Designing a nanobody against a bacterial VOC domain-containing protein

The nanobody covers a patch of this bacterial VOC domain-containing protein where proline-bearing loops lie beside a short helix, presenting rings, exposed backbone and acidic side chains. Every structure and every change in binding described here comes from computation, not from experiment.

Target sequence: MKVIGIDHVQLAMPHGGEYEAREFFVDVLGMEEIRKPAHLAINGGCWFTSGNAHIHCGVEHDFMPAQRAHPALLVDDLPSLVTKLEENGYPFTPGKPLDGYRRGDVSDPFGNRIELMQKV

Starting nanobody: QVQLVESGGALVQPGGSLRLSCAASGFTDPIFSMRWYRQAPGKEREWVAGMFVANGRTSYEDSVKGRFTISRDDARNTVYLQMNSLKPEDTAVYYCNVISKRNYWGQGTQVTVSS

This is the structural model for those sequences.
Amino acid sequence: MKVIGIDHVQLAMPHGGEYEAREFFVDVLGMEEIRKPAHLAINGGCWFTSGNAHIHCGVEHDFMPAQRAHPALLVDDLPSLVTKLEENGYPFTPGKPLDGYRRGDVSDPFGNRIELMQKV
Amino acid sequence: QVQLVESGGALVQPGGSLRLSCAASGFTDPIFSMRWYRQAPGKEREWVAGMFVANGRTSYEDSVKGRFTISRDDARNTVYLQMNSLKPEDTAVYYCNVISKRNYWGQGTQVTVSS
Repeated sequence: MKVIGIDHVQLAMPHGGEYEAREFFVDVLGMEEIRKPAHLAINGGCWFTSGNAHIHCGVEHDFMPAQRAHPALLVDDLPSLVTKLEENGYPFTPGKPLDGYRRGDVSDPFGNRIELMQKV
Repeated sequence: QVQLVESGGALVQPGGSLRLSCAASGFTDPIFSMRWYRQAPGKEREWVAGMFVANGRTSYEDSVKGRFTISRDDARNTVYLQMNSLKPEDTAVYYCNVISKRNYWGQGTQVTVSS
């Protein structure tokens, strides 16, 4: 018996953040929003997918951005995405070297750490 | 040391207006969002309005849309809530909230809407 993968990663966001989450994850990162089941939609929040990546943004009443905990998302063209991020007001911080990858961090609209990686 | 100081709460008649202020000081980390919440007696604290600092975009809870306006004075590092067409159901303690490295809350200011 063993873990066979990650189904999704939950991120937190403050009340009223759904529009900003969509703008960031769909319009900037190129993910697609998928509909939450109706019984879960009453709590707010939104779900995003792209390939094997599944991000759930959930409303948290006493929201605080995660300082250490973060997802690492694989991207197909990190230099181009970095240009798009910076044009949309999301500064990118290059990460420490990791053989076989380009990588670094961006903050989502709520201050959560998001790592972006490209296999090279 | 981070401080959030609300002011402007008062007793006002239905249909009246108030402007709440929240003076923010002592922040050394980036501010991501500045927000207003309120809590009526016996109820949970609820979000009222928010502004995201990076793009200036504002958002509002449905019951206050068109009546309340959140704004910011960058020079004074102060966020405001302009409340117009006030109703008895707007009676609550109003809290300033700032999302930065941490989630910061003010002490609250009382708004009472009554004849």

Residues are numbered sequentially along each chain, without an antibody numbering scheme. All mutations are in the binder, and each trial modifies the running best, initially the starting nanobody.

1. Problem: The binder's Phe32, in CDR1, rests on target Phe110 and Gly111, while Ser59, in CDR2, grazes target Gly16. If a variant with F32Y and S59F were built, would it be expected to outbind the starting design? Solution: Most likely yes, by a wide margin, and it becomes the running best. Tyr32 keeps the old contacts and adds target Ser107, while Phe59 lies against target Tyr19, Glu20 and Glu23. Covering that helix with a ring plausibly helps, though the two mutations share the credit.

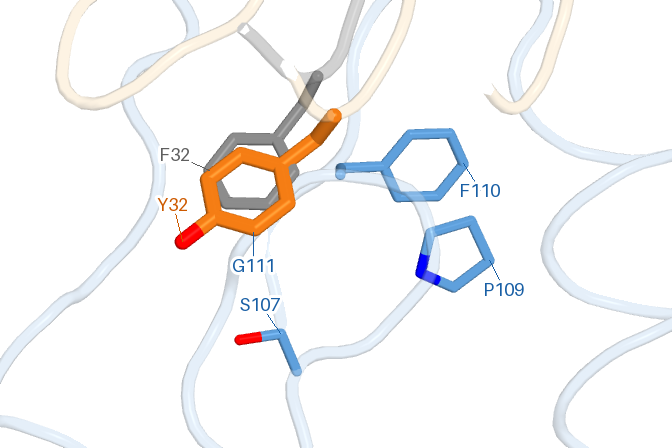
F32Y beside target Ser107, Pro109, Phe110 and Gly111, with the old side chain gray, the new one orange and target residues blue. These views use one predicted model apiece and draw its polar contacts as dashes; the text goes by what most predictions agree on, which may be fewer bonds.

2. Problem: The binder's Phe59 covers the target helix, and Lys101, in CDR3, brushes target Met64 and Pro65. Going by the prediction, would I regret ordering F59L with K101E? Solution: Probably; predicted binding is far worse, and the running best stays. No reliable pose emerges. Leucine lacks the flat ring, and glutamate reverses a charge near an acidic target, so either could be responsible.

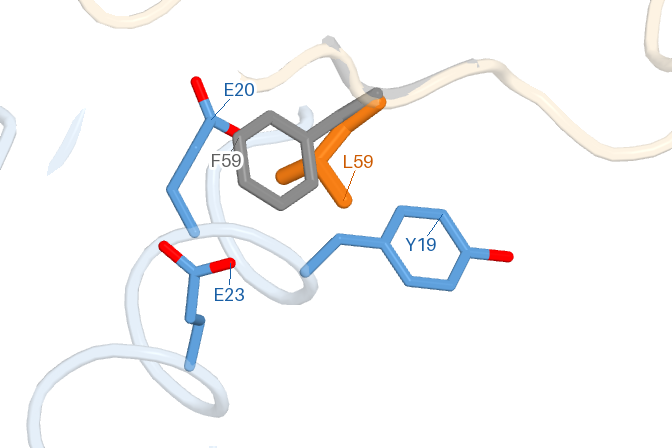
F59L with target Tyr19, Glu20 and Glu23, the variant overlaid on the earlier design's pose.

3. Problem: In CDR2, Phe52 touches target Tyr90 and Pro109, and Arg57 forms a salt bridge with target Glu23. Do F52Y and R57K tend to improve or spoil modelled binding? Solution: They improve it, and both are carried forward. Tyr52 and Lys57 keep the same partners, while binder Ala54 loses touch with target Gly89. Lysine preserves the positive charge that suits Glu23, but the contacts do not explain the gain.

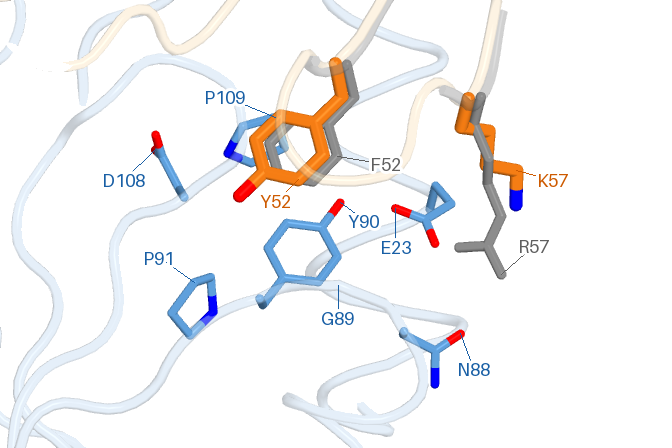
F52Y and R57K near target Glu23, Asn88, Tyr90 and Pro109.

4. Problem: The binder's Arg35, in CDR1, touches target Pro14, hydrogen-bonds to the His15 backbone and pairs with Glu20. Its Ile99, in CDR3, sits against target Pro14, Phe63 and Pro65. Are R35Q and I99V predicted to weaken or strengthen binding? Solution: They weaken it greatly and are dropped. The model cannot place the binder with confidence. Glutamine cannot make the salt bridge and valine offers less nonpolar surface, so both are suspects.

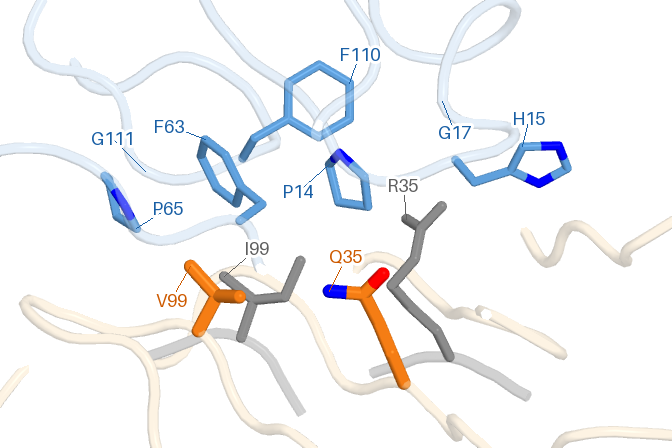
R35Q and I99V among target Pro14, His15, Phe63, Pro65 and Phe110.

5. Problem: The binder's Tyr52 contacts target Tyr90 and Pro109, and Phe59 spans target Tyr19, Glu20 and Glu23. Tell me whether Y52P with F59S should bind better or worse than the running best. Solution: Worse, as computed, so neither is kept. Pro52 meets target Glu20 and Pro109, while Ser59 reaches only Tyr19. Binder Asn55 trades its hydrogen bond to the target Asn88 backbone for bonds to Glu23 and Tyr90. These apparently fail to make up for the lost rings.

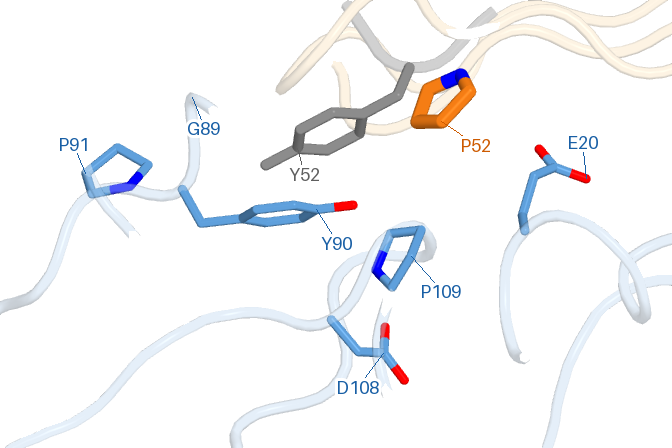
Y52P beside target Glu20, Tyr90 and Pro109.

6. Problem: Ser33, in CDR1, lies just within reach of target Glu20 and Pro109, and binder Phe59 rests on the helix. Could you say whether S33T with F59R is predicted to be favourable? Solution: No, it is strongly unfavourable and is set aside. No dependable pose is found. Arginine might seem suited to the target's glutamates, but it may replace the ring's packing poorly; this pair cannot separate its effect from threonine's.

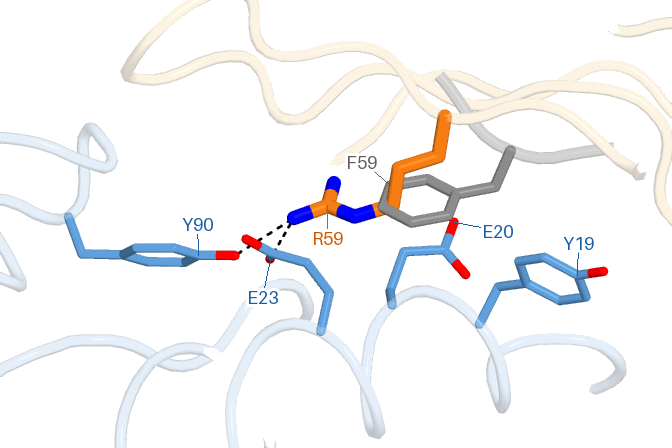
F59R near target Tyr19, Glu20, Glu23 and Tyr90.

7. Problem: The binder's Ile99 nestles against target Pro14, Phe63 and Pro65, and its neighbour Ser100 skims Pro65. Would a variant with I99Q and S100N be expected to beat the running best? Solution: Probably not; it falls far short and is discarded. Its placement is uncertain. A polar amide at 99 is likely a poor match for these nonpolar rings, although Asn100 may contribute.

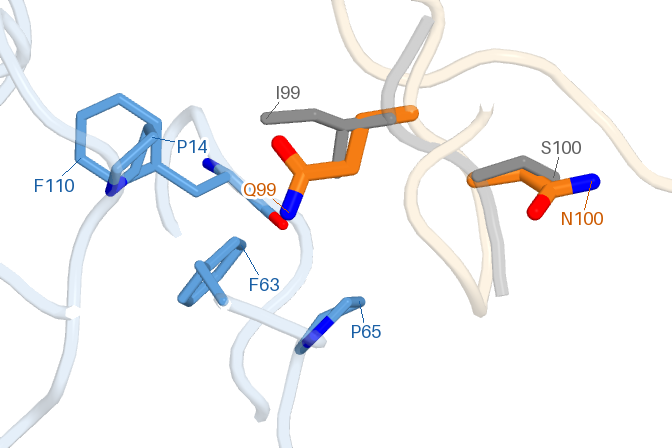
I99Q and S100N with target Pro14, Phe63, Pro65 and Phe110, superimposed on the earlier design's pose.

8. Problem: Binder Ile99 and Ser100 make those same contacts around target Pro65. Are I99L and S100A an order I would regret, on predicted binding? Solution: Probably; it drops sharply, and the running best stands. Again there is no trustworthy pose. Leucine is as large and oily as isoleucine but branches differently, so shape may matter, unless losing the serine hydroxyl is the cause.

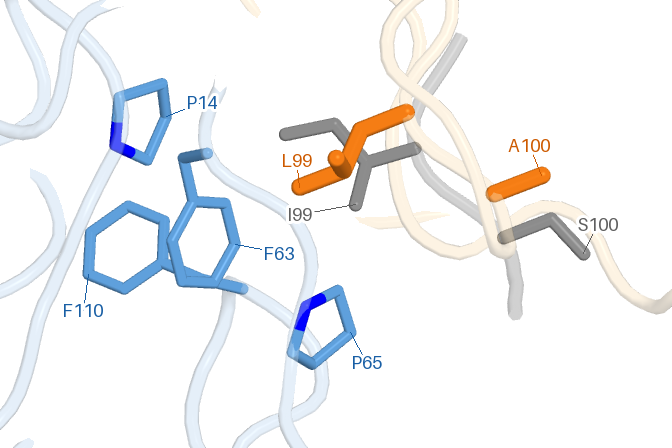
I99L and S100A beside target Pro14, Phe63, Pro65 and Phe110.

9. Problem: Binder Arg35 engages target His15 and Glu20, and both it and Ile99 touch target Pro14. Do R35Q and I99L tend to help or harm computed binding? Solution: They harm it badly and are not retained. The complex is not confidently modelled. Each mutation has already fared poorly with another partner, which casts suspicion on both without isolating either.

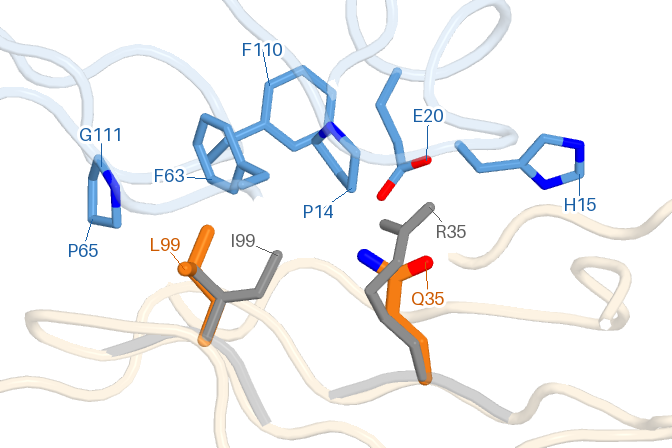
R35Q and I99L near target Pro14, His15, Glu20, Phe63 and Pro65, laid onto the earlier design's pose.

10. Problem: Binder Tyr52 leans on target Tyr90 and Pro109, and Ile99 on target Pro14, Phe63 and Pro65. Do Y52F and I99S weaken or strengthen predicted binding? Solution: They weaken it severely, leaving the running best unchanged. No clear pose results. Phe52 was accommodated in earlier designs, so the small, polar Ser99 is the likelier cause.

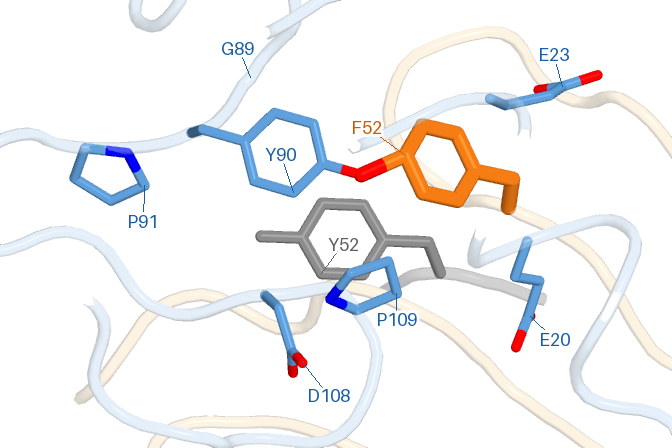
Y52F near target Glu20, Glu23, Tyr90 and Pro109.

11. Problem: Binder Tyr32 lies over target Ser107, Phe110 and Gly111, and Phe59 over the helix. Should Y32T with F59I bind better or worse than the running best? Solution: Far worse, by prediction, and the pair is dropped. The binder finds no convincing position. Both broad rings give way to short, branched side chains, which probably cover these surfaces less well.

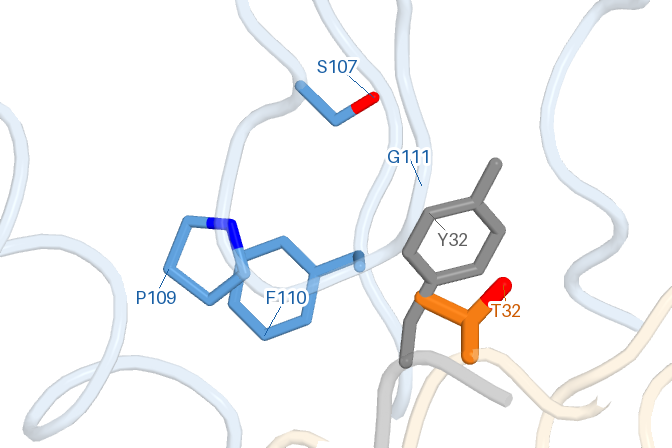
Y32T beside target Ser107, Pro109, Phe110 and Gly111.

12. Problem: Binder Arg35 reaches target Pro14, His15 and Glu20, while Lys101 now rests against target Gln67. Is R35H with K101T a favourable change for modelled binding? Solution: No, it is highly unfavourable and goes no further. The pose is unresolved. Histidine is shorter than arginine and mostly neutral, so it would struggle to pair with Glu20, and Thr101 removes another positive charge.

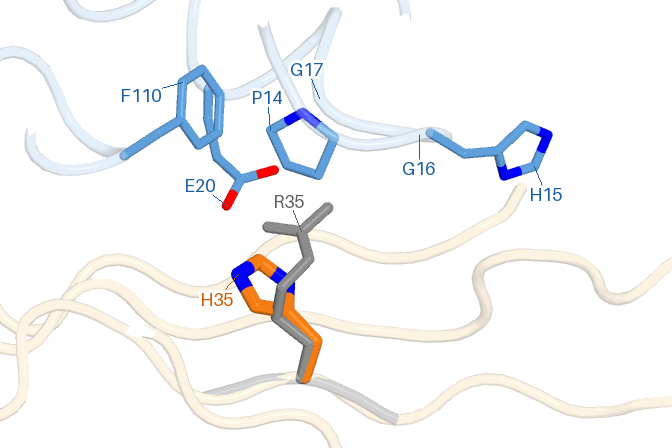
R35H with target Pro14, His15, Gly16 and Glu20, overlaid on the earlier design's pose.

13. Problem: Binder Tyr52 meets target Tyr90 and Pro109, and Ile99 meets target Pro14, Phe63 and Pro65. Would building Y52F with I99V be expected to improve on the running best? Solution: Probably not; it trails far behind and is rejected. No reliable complex is obtained. Since Phe52 was tolerated before, alongside Arg57, even removing one carbon from Ile99 may be costly.

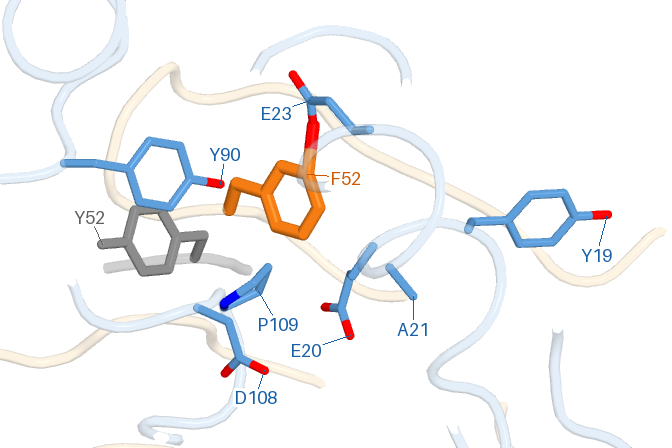
Y52F among target Tyr19, Glu20, Glu23, Tyr90 and Pro109.

14. Problem: Binder Ser33 makes only glancing contact with target Glu20 and Pro109, while Tyr52 presses on target Tyr90 and Pro109. Would the prediction make me regret ordering S33T with Y52N? Solution: No, predicted binding improves, and this becomes the running best. Thr33 hydrogen-bonds to target Glu20, Asn52 to Tyr90, and binder Lys57 gains a bond to Asn88. This polar network plausibly outweighs the lost ring. Threonine's presence here also points to F59R as the problem in trial 6.

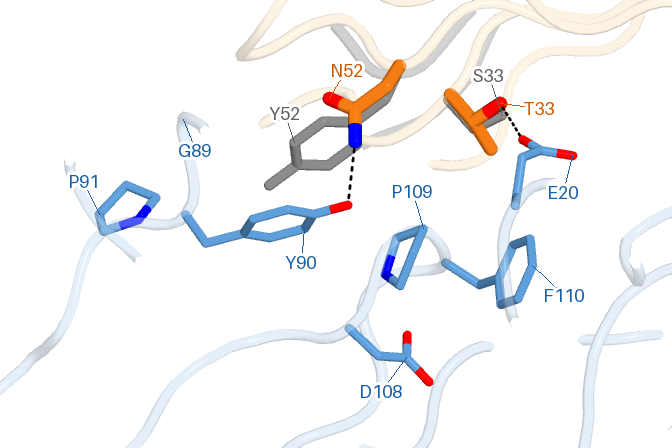
S33T and Y52N near target Glu20, Tyr90, Pro109 and Phe110.

15. Problem: Binder Tyr32 covers target Phe110 and Gly111, and Phe59 covers target Tyr19, Glu20 and Glu23. Do Y32T and F59H tend to improve or spoil computed binding? Solution: They spoil it by a large margin and are not kept. Thr32 hydrogen-bonds to the target Pro109 backbone, and His59 touches Tyr19 and bonds to Glu23. However, binder Lys57 loses its salt bridge and Arg35 leaves target Pro14. The new bonds seem a poor exchange for that packing and charge pairing.

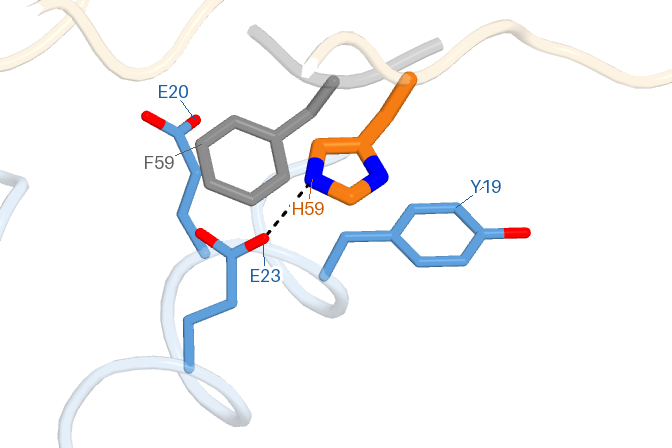
F59H beside target Tyr19, Glu20 and Glu23.

16. Problem: In CDR3, Ser100 skims target Pro65, and Asn103 hydrogen-bonds to the target Phe63 backbone. Are S100L and N103A predicted to weaken or strengthen binding? Solution: They weaken it, so the running best holds. Ala103 has no lasting contact, and Leu100 only brushes target Pro65, Phe110 and Gly111. Binder Tyr32 moves from Phe110 and Gly111 to target Pro91, and Arg35 leaves Pro14. Losing the backbone bond or adding bulk may have shifted the binder.

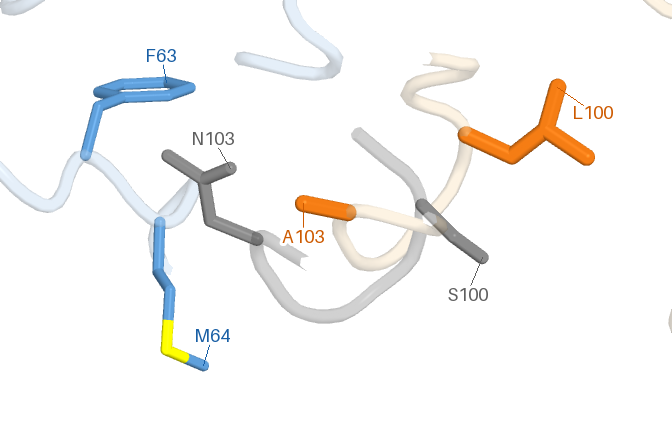
S100L and N103A near target Phe63 and Met64.

17. Problem: Binder Tyr32 rests on target Phe110 and Gly111, while Asn55, in CDR2, touches target Asn88 and bonds to its backbone. Tell me whether Y32I with N55Q should bind better or worse than the running best. Solution: Worse, in the model, and neither is adopted. Ile32 keeps the same partners, but Gln55 bonds to the target Gly89 backbone and touches Gly89 and Tyr90. Binder Thr33 and Asn52 lose their hydrogen bonds, perhaps because the longer amide displaces CDR2.

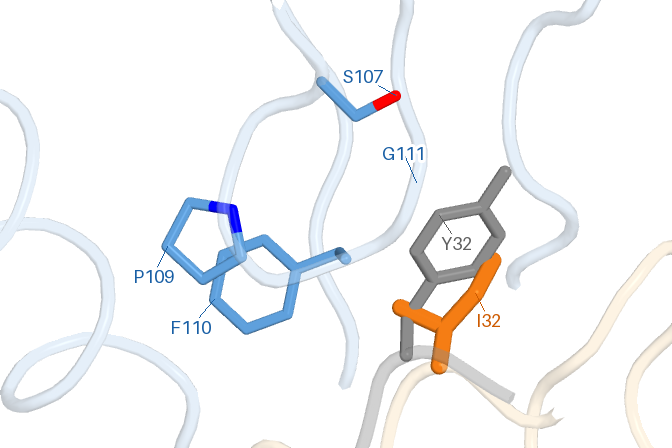
Y32I beside target Ser107, Pro109, Phe110 and Gly111.

The best design overall comes from trial 14 and carries F32Y, S33T, F52N, R57K and S59F relative to the start. It is predicted to bind far better than the starting nanobody, with a confidently modelled interface.

Final nanobody: QVQLVESGGALVQPGGSLRLSCAASGFTDPIYTMRWYRQAPGKEREWVAGMNVANGKTFYEDSVKGRFTISRDDARNTVYLQMNSLKPEDTAVYYCNVISKRNYWGQGTQVTVSS

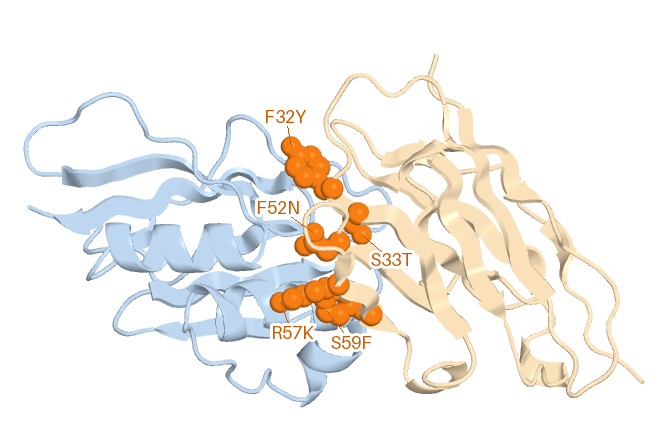
The final complex, with the target pale blue, the binder pale orange and the side chains that differ from the start as orange spheres.

What does this target want from a binder? The predictions favour phenylalanine at binder position 59 across target Tyr19, Glu20 and Glu23, tyrosine at 32 over Phe110 and Gly111, and isoleucine at 99 against Pro14, Phe63 and Pro65. They favour positive charges facing the glutamates, with Arg35 at target Glu20 and Lys57 at Glu23. Compact polar side chains supply hydrogen bonds: Thr33 to target Glu20, Asn52 to Tyr90, and Asn55 and Asn103 to the backbones of Asn88 and Phe63. The binder's framework residues Tyr37, Trp47 and Asp62, never varied, add contacts around target His15 and Tyr19.

Because mutations came in pairs, single positions are judged by inference. Even so, the predictions argue against replacing Phe59 or Tyr32 with the smaller or more polar residues tried, removing the charge at 35, or exchanging Ile99, even for valine or leucine.